# Editing a minibinder against a bacterial alpha/beta hydrolase

The target is a bacterial alpha/beta hydrolase, or possibly one domain of it: MTPKLVIVPGLGDSGPDHWQTLWEQKFGASRVRHDDPENPTPQGWSARLQQVIEATPGDLILVGHSCGVLTIVHWAELYGGHLRVRGALLVGPTDAEQADMPALYPAVCQMAPVPLSPLPFPALVIASENDPYAGFERAEFFAQAWEAEFMTAGEAGHINTESGHGDWPDGEMLLSEAMHAWTPPDFVRL

The starting design is a 66-residue minibinder: MLRVERFLNEEQKRKFRHFFSEYLEASRAGDSARLRSTRSALHFFFRNQSPEFLRLLDEELDARSI

Predicted starting complex, target first:
């Protein structure tokens, strides 16, 4: 009936108060959990995402935050997508190529270069105008390259626990609208 | 009822009124960042509407900005 969410956290995983964790609990989502959440690699993190996709039945919507967005786009490049992945919500993409990233989070640099191919599924990028880990114009550039829809969250920091979103009710409404467009009702034929 | 609502079915009106109410609250609070994010949400929800609708939407939002 409703497609299942696959939560794709960023660097350091998402803590118990993060909106991704609250959405996981509220919606019964599947979740990517890496052996080492502090060591993002394109191949390793994409492989774990692929495993979760294969283990999760039905139509899927990917929900990525930060380095989790990078995981989704690397996975799409390496695996070509998946038939059951019907769309992706891409929140606060991290710019692994940002000039100060080696000083901030050197492990994130392993996710460079960021793939710039069109995604094989529809996507919505939600970017914050004051995100310290990606310039707003960079996030818009990524969305254009990925052929994703793009919108501003205003000045929402990194859209994480620290920026104070709780379970992010407006994000839930945006996701619901996107999913409705990406996945027709179960009984609709062609 | 606002002119933009004439284009919407009842489910769409409910979503419009939710974000429009958030926009009005942000305007009263002088919260320009929330005005931008709420306008962005309204444009996303109604992106497939006619150019006439989108023009009228922006007129209503501009009339109520800070």
């Amino acid at each position: 009936m409703t497609p299942k969410l696959v939560i794709v956290p960023g660097l350091g995983d998402s803590g118990p108060d993060h909106w991704q964790t609250l959405w996981e609990q509220k919606f019964g989502a599947s979740r990517v959990r890496h052996d080492d959440p502090e060591n993002p690699t394109p191949q390793g993190w994409s492989a774990r995402l692929q495993q979760v996709i294969e283990a999760t039945p039905g139509d899927l919507i990917l929900v990525g935050h930060s380095c989790g967005v990078l995981t989704i786009v690397h996975w799409a490049e390496l695996y070509g997508g998946h038939l059951r992945v019907r769309g992706a919500l891409l929140v606060g993409p991290t710019d692994a190529e940002q000039a100060d990233m080696p000083a901030l989070y050197p492990a994130v640099c392993q996710m460079a270069p960021v793939p710039l191919s069109p995604l094989p599924f529809p996507a919505l990028v939600i970017a914050s105008e004051n995100d310290p880990y990606a310039g707003f114009e960079r996030a818009e550039f990524f969305a254009q390259a990925w052929e994703a829809e793009f919108m501003t969250a205003g000045e929402a920091g990194h859209i994480n626990t620290e920026s104070g979103h709780g379970d992010w009710p407006d994000g839930e409404m945006l996701l619901s609208e996107a999913m409705h467009a990406w996945t027709p009702p179960d009984f609709v034929r062609l | 009822m606002l002119r933009v609502e004439r284009f919407l079915n009842e489910e769409q009106k409910r979503k419009f009124r939710h974000f429009f109410s958030e926009y009005l609250e942000a305007s009263r609070a002088g919260d320009s960042a929330r005005l931008r994010s709420t306008r962005s949400a309204l444009h996303f929800f109604f992106r497939n509407q006619s150019p006439e609708f989108l023009r009228l939407l922006d007129e209503e939002l501009d009339a109520r900005s800070i």

The target site combines helical residues (D170, M173, L174, E177, A178, A181), strand residues (L124, E149, M151, T152) and loop residues (E129, A153, G154, E155). Its surface mixes nonpolar side chains with acidic ones.

All structures and outcomes here are computed predictions, and no binding has been measured. Each variant is made from the best design so far, the incumbent, and compared with it.

## 1. R47L

R47L scores below the starting design. The edit trades a positive charge in a binder loop for a nonpolar side chain. Neither design is placed reliably on the target, so contacts cannot explain the drop.

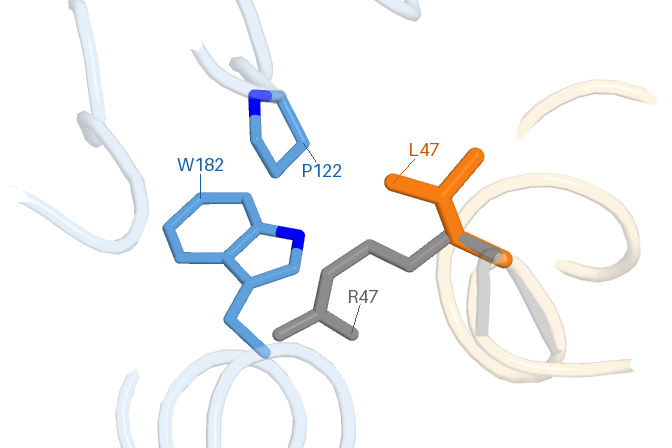
R47L with the old binder overlaid on the new pose, showing the old side chain in gray, the new one in orange and target P122 and W182 in blue. Throughout, dashed lines are the polar contacts of just the one model drawn; some don't hold up in repeat predictions, and the text doesn't count them.

## 2. R47K

R47K is also a poorer predicted binder. Lysine keeps the charge but lacks arginine's broad, hydrogen-bonding guanidinium group. Charge alone may not be enough here, although the binding mode remains uncertain.

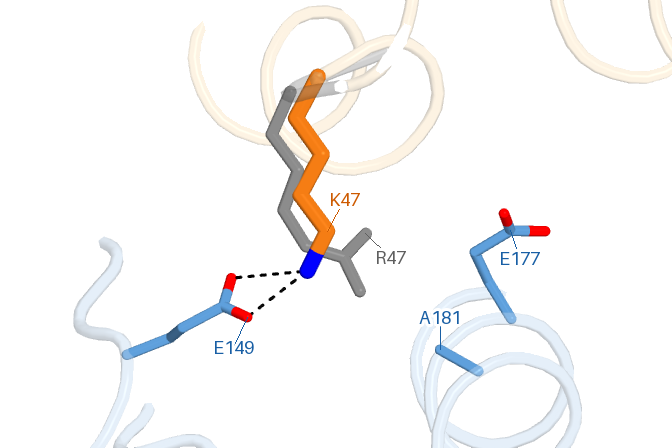
R47K with target E149, E177 and A181.

## 3. S37I

With S37I, predicted affinity decreases. A small polar residue in binder helix 3 becomes bulky and branched, and the binder still finds no convincing position.

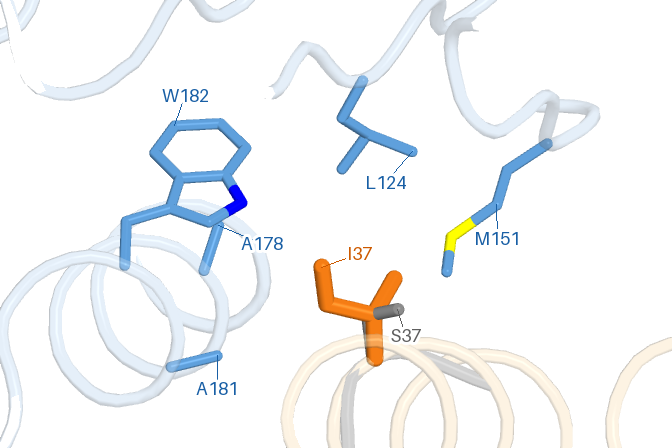
S37I with target L124, M151 and A178, the old binder overlaid on the new pose.

## 4. S37A

S37A comes out behind in the prediction. Alanine generally suits a helix better than serine, but it does not settle the docking. The starting design remains the incumbent.

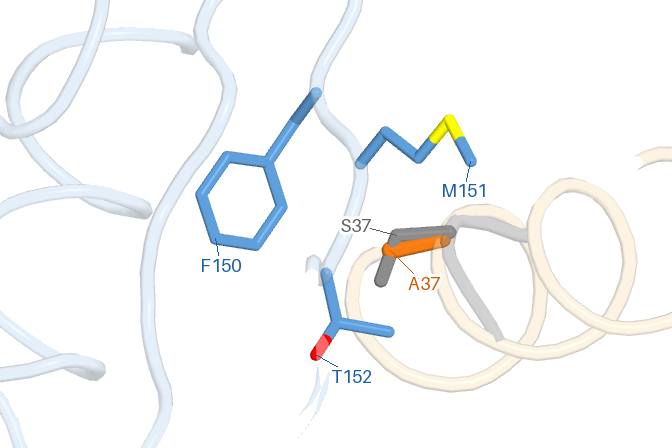
S37A with target F150, M151 and T152, the old binder overlaid on the new pose.

## 5. K15Y/F19Y/F44M

K15Y/F19Y/F44M is expected to be a weaker binder. Two tyrosines enter binder helix 2, while a flexible methionine replaces a ring in helix 3. There is no trustworthy interface to inspect, and the edits' effects cannot be separated.

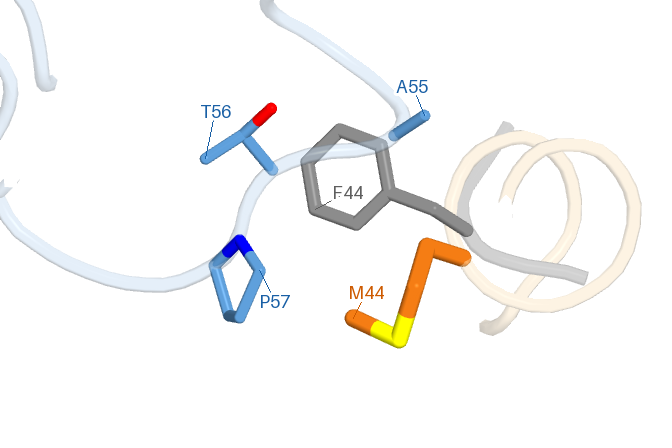
F44M with target A55, T56 and P57, the old binder overlaid on the new pose.

## 6. A41M

With A41M, predicted affinity increases. The binder now takes up a defined position, with M41 of helix 3 resting against target M151, D170 and L174. Methionine's long, flexible side chain probably reaches nonpolar surface that alanine cannot, giving the helix an anchor. A41M is carried forward.

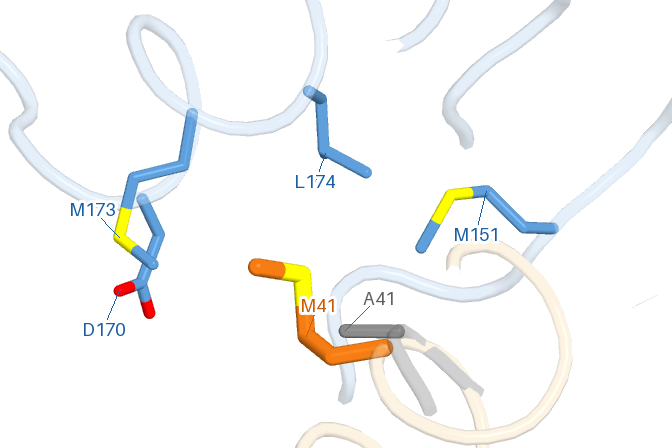
A41M with target M151, D170, M173 and L174.

## 7. L35Q

L35Q scores above the incumbent and is kept. Neither leucine nor glutamine at this helix 3 position touches the target consistently, so contacts do not explain the gain. A polar side chain may simply suit a position outside the interface.

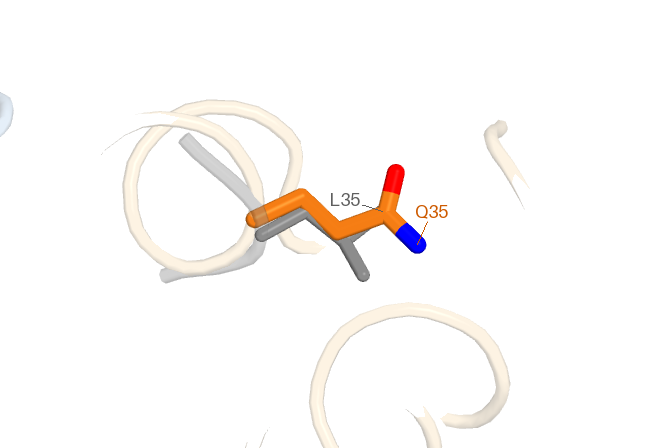
L35Q, with no target residue near enough to draw.

## 8. A33N/F44L/R47H

A33N/F44L/R47H is a far poorer predicted binder and is discarded. In the incumbent, binder A33 touches target E155, binder F44 nestles among target L124, M151, L174, E177 and A178, and binder R47 forms salt bridges with target E149 and E177.

The variant no longer docks reliably. Leucine offers less surface than phenylalanine, and histidine is shorter than arginine and mostly neutral. Either loss could matter, as could the added bulk at 33.

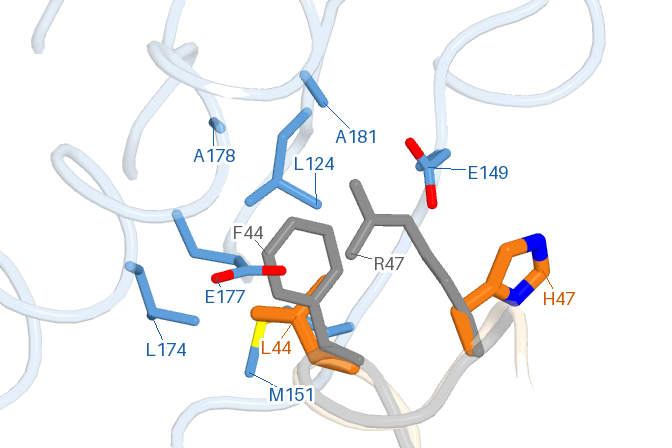
F44L/R47H overlaid on the earlier pose, with target L124, E149, L174 and E177.

## 9. A33S

A33S comes out far ahead in the prediction and becomes the incumbent. On binder helix 3, serine preserves alanine's contact with target E155 and adds a hydrogen bond to its backbone. Further along the helix, binder F44 gains contact with target E149. The small hydroxyl plausibly pins the helix to the target loop without crowding it.

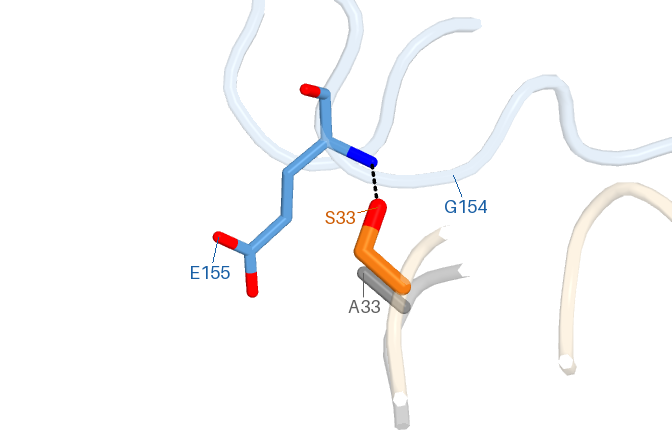
A33S with target G154 and E155.

## 10. H18R/S40T/F44R

Predicted affinity decreases sharply with H18R/S40T/F44R. Before the edits, H18 of binder helix 2 touches target M173. Binder S40 lies against target M151 and T152, hydrogen-bonding to the latter's backbone, and binder F44 meets target L124, E149, L174 and E177.

Afterward, the binder's placement is uncertain. Burying arginine's charge beside leucines is probably costly, even with acids nearby, and threonine's extra methyl may crowd the strand. No single edit can be blamed.

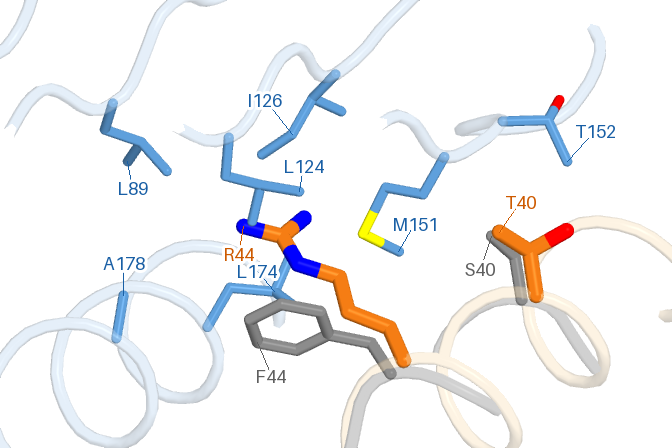
S40T/F44R overlaid on the earlier pose, with target L124, M151, T152 and L174.

## 11. S37A

S37A, now tried in a docked design, again scores below the incumbent. Serine and alanine both touch target A153, so the contacts offer no reason for the loss. The edit is not kept.

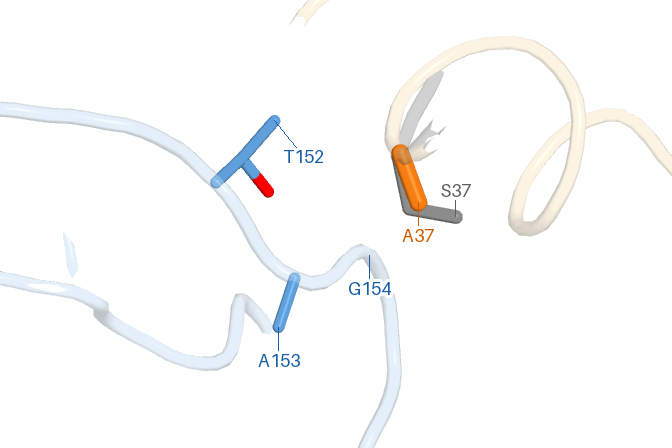
S37A with target T152, A153 and G154.

## 12. F44H

F44H is expected to be a weaker binder. Histidine retains contact with target L124 and L174 and picks up M151, but loses E149 and E177. The salt bridge from binder K15 to target E177 also disappears. This lone edit suggests that a smaller, more polar ring fills the patch less well, with effects that reach binder helix 2.

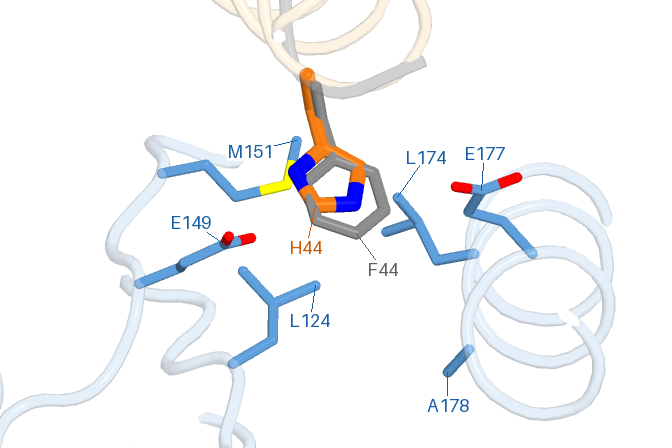
F44H with target L124, E149, M151, L174 and E177.

## 13. F19K/S37A/E60D

F19K/S37A/E60D is a better predicted binder, and all three edits are carried forward. On binder helix 2, K19 keeps phenylalanine's contact with target M173 and adds a salt bridge to target D170. Binder A37 still touches target A153, while position 60 in helix 4 has no lasting target contact before or after. Binder M41 loses its contact with target M151.

Lysine seems well suited, offering a hydrocarbon stem to methionine and a charged tip to aspartate. Since S37A loses on its own, F19K is a plausible source of the gain, but no variant isolates it.

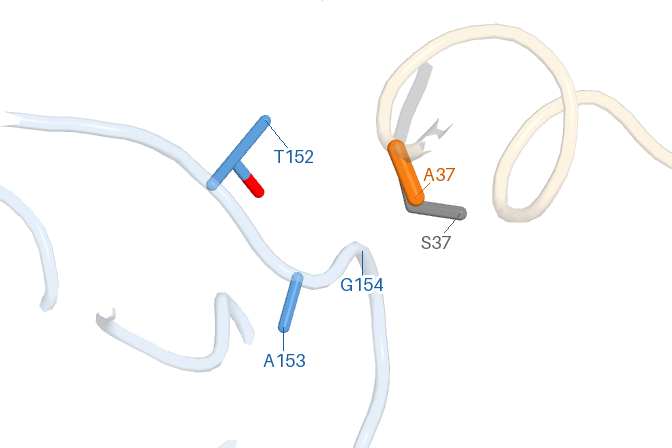
S37A with target T152, A153 and G154.

## 14. K15V/S40A/F44E

K15V/S40A/F44E scores far below the incumbent, and no dependable binding mode remains. Valine cannot reproduce binder K15's salt bridge to target E177, and alanine lacks the hydroxyl that likely links binder S40 to the target T152 backbone. Glutamate at 44 would put a negative charge among target L124, L174 and A178, close to acidic E149 and E177. Any of these could contribute to the fall.

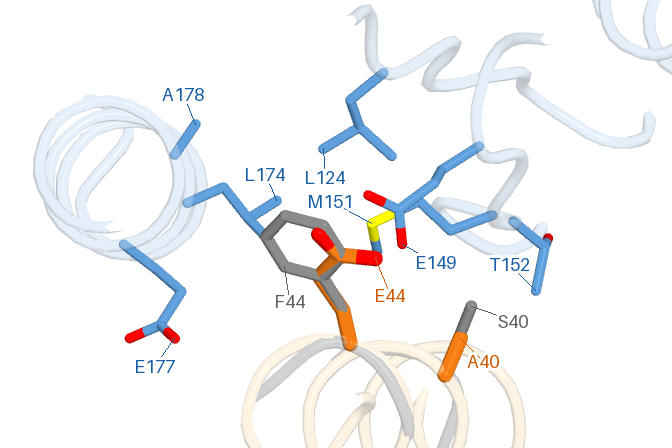
S40A/F44E overlaid on the earlier pose, with target L124, E149, T152, L174 and E177.

## 15. R34A

R34A leaves predicted affinity about the same. Neither side chain at this helix 3 position engages the target steadily, which may be why so large a change matters so little. The incumbent keeps R34.

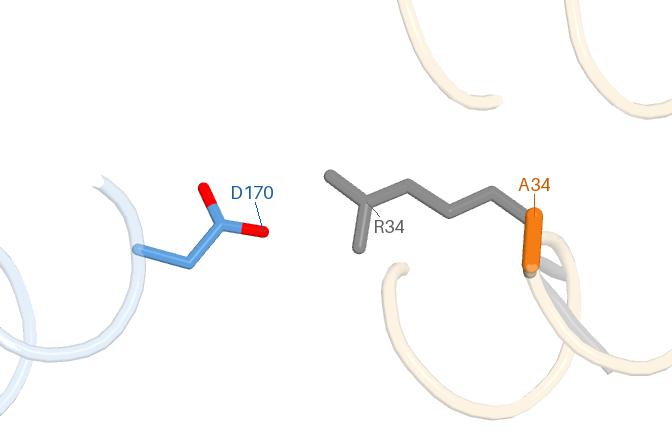
R34A with target D170.

## 16. E22L/A37D/R47H

E22L/A37D/R47H comes out far behind in the prediction and cannot be placed with confidence. In the incumbent, E22 of binder helix 2 sits near the similarly charged target D170, so leucine might relieve some repulsion. However, aspartate brings a charge to where binder A37 meets target A153, and histidine is unlikely to sustain binder R47's salt bridges to target E149 and E177. Those costs may outweigh any relief, though their shares are unknown.

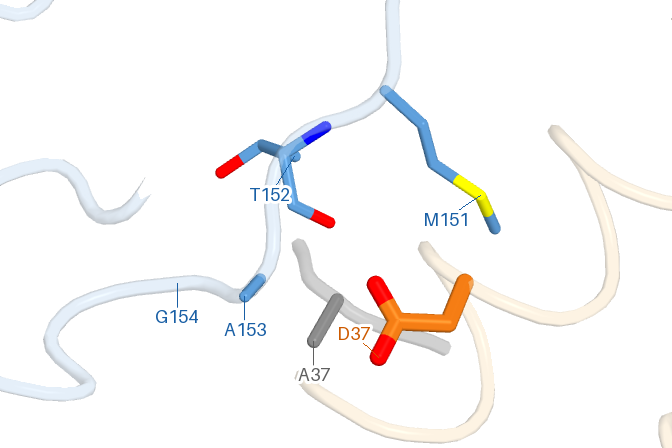
A37D with target M151, T152, A153 and G154.

## 17. R47V

R47V is a poorer predicted binder, so R47 stays. Valine gives up the salt bridges to target E149 and E177 and only grazes E149. Binder K15 gains packing against target E177, apparently too little to compensate. The loop position seems to need both reach and positive charge.

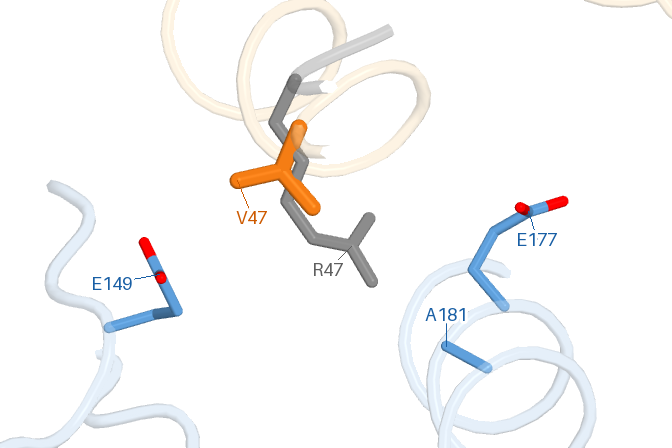
R47V with target E149, E177 and A181.

## What this target wants from a binder

The best design carries F19K/A33S/L35Q/S37A/A41M/E60D and is expected to be a far stronger binder than the start, with a confidently modelled interface.

Its sequence is: MLRVERFLNEEQKRKFRHKFSEYLEASRAGDSSRQRATRSMLHFFFRNQSPEFLRLLDEDLDARSI

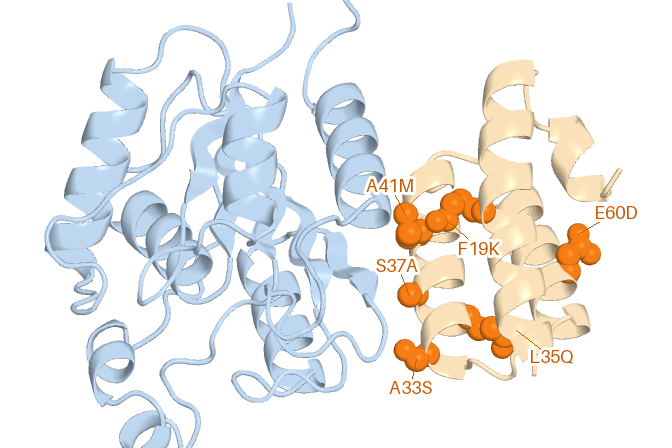
The whole final complex, with the target in pale blue, the binder in pale orange and side chains that differ from the start as orange spheres.

The predictions favor a nonpolar center on binder helix 3. Methionine at 41 lies against target L174 and D170, and phenylalanine at 44 covers the patch around target L124, L174 and A178. Binder F45, never edited, and H18 of helix 2 add contact with target M173.

Small residues are favored where helix 3 meets the target's strand and loop. Binder S33 and S40 hydrogen-bond to the backbones of target E155 and T152, respectively. Binder position 37 faces target A153, and although the best design has alanine there, serine does better in direct comparisons.

Around this center, the predictions favor long, positive side chains. Binder K15 pairs with target E177, K19 with target D170, the unedited R36 with target E129 and E155, and R47 with target E149 and E177. Outside the interface, glutamine is preferred to leucine at binder position 35.

The predictions disfavor replacing binder R47 or putting histidine at 44. They also warn against a charge at 37 or 44 and against replacing S40, though that evidence comes only from combined edits.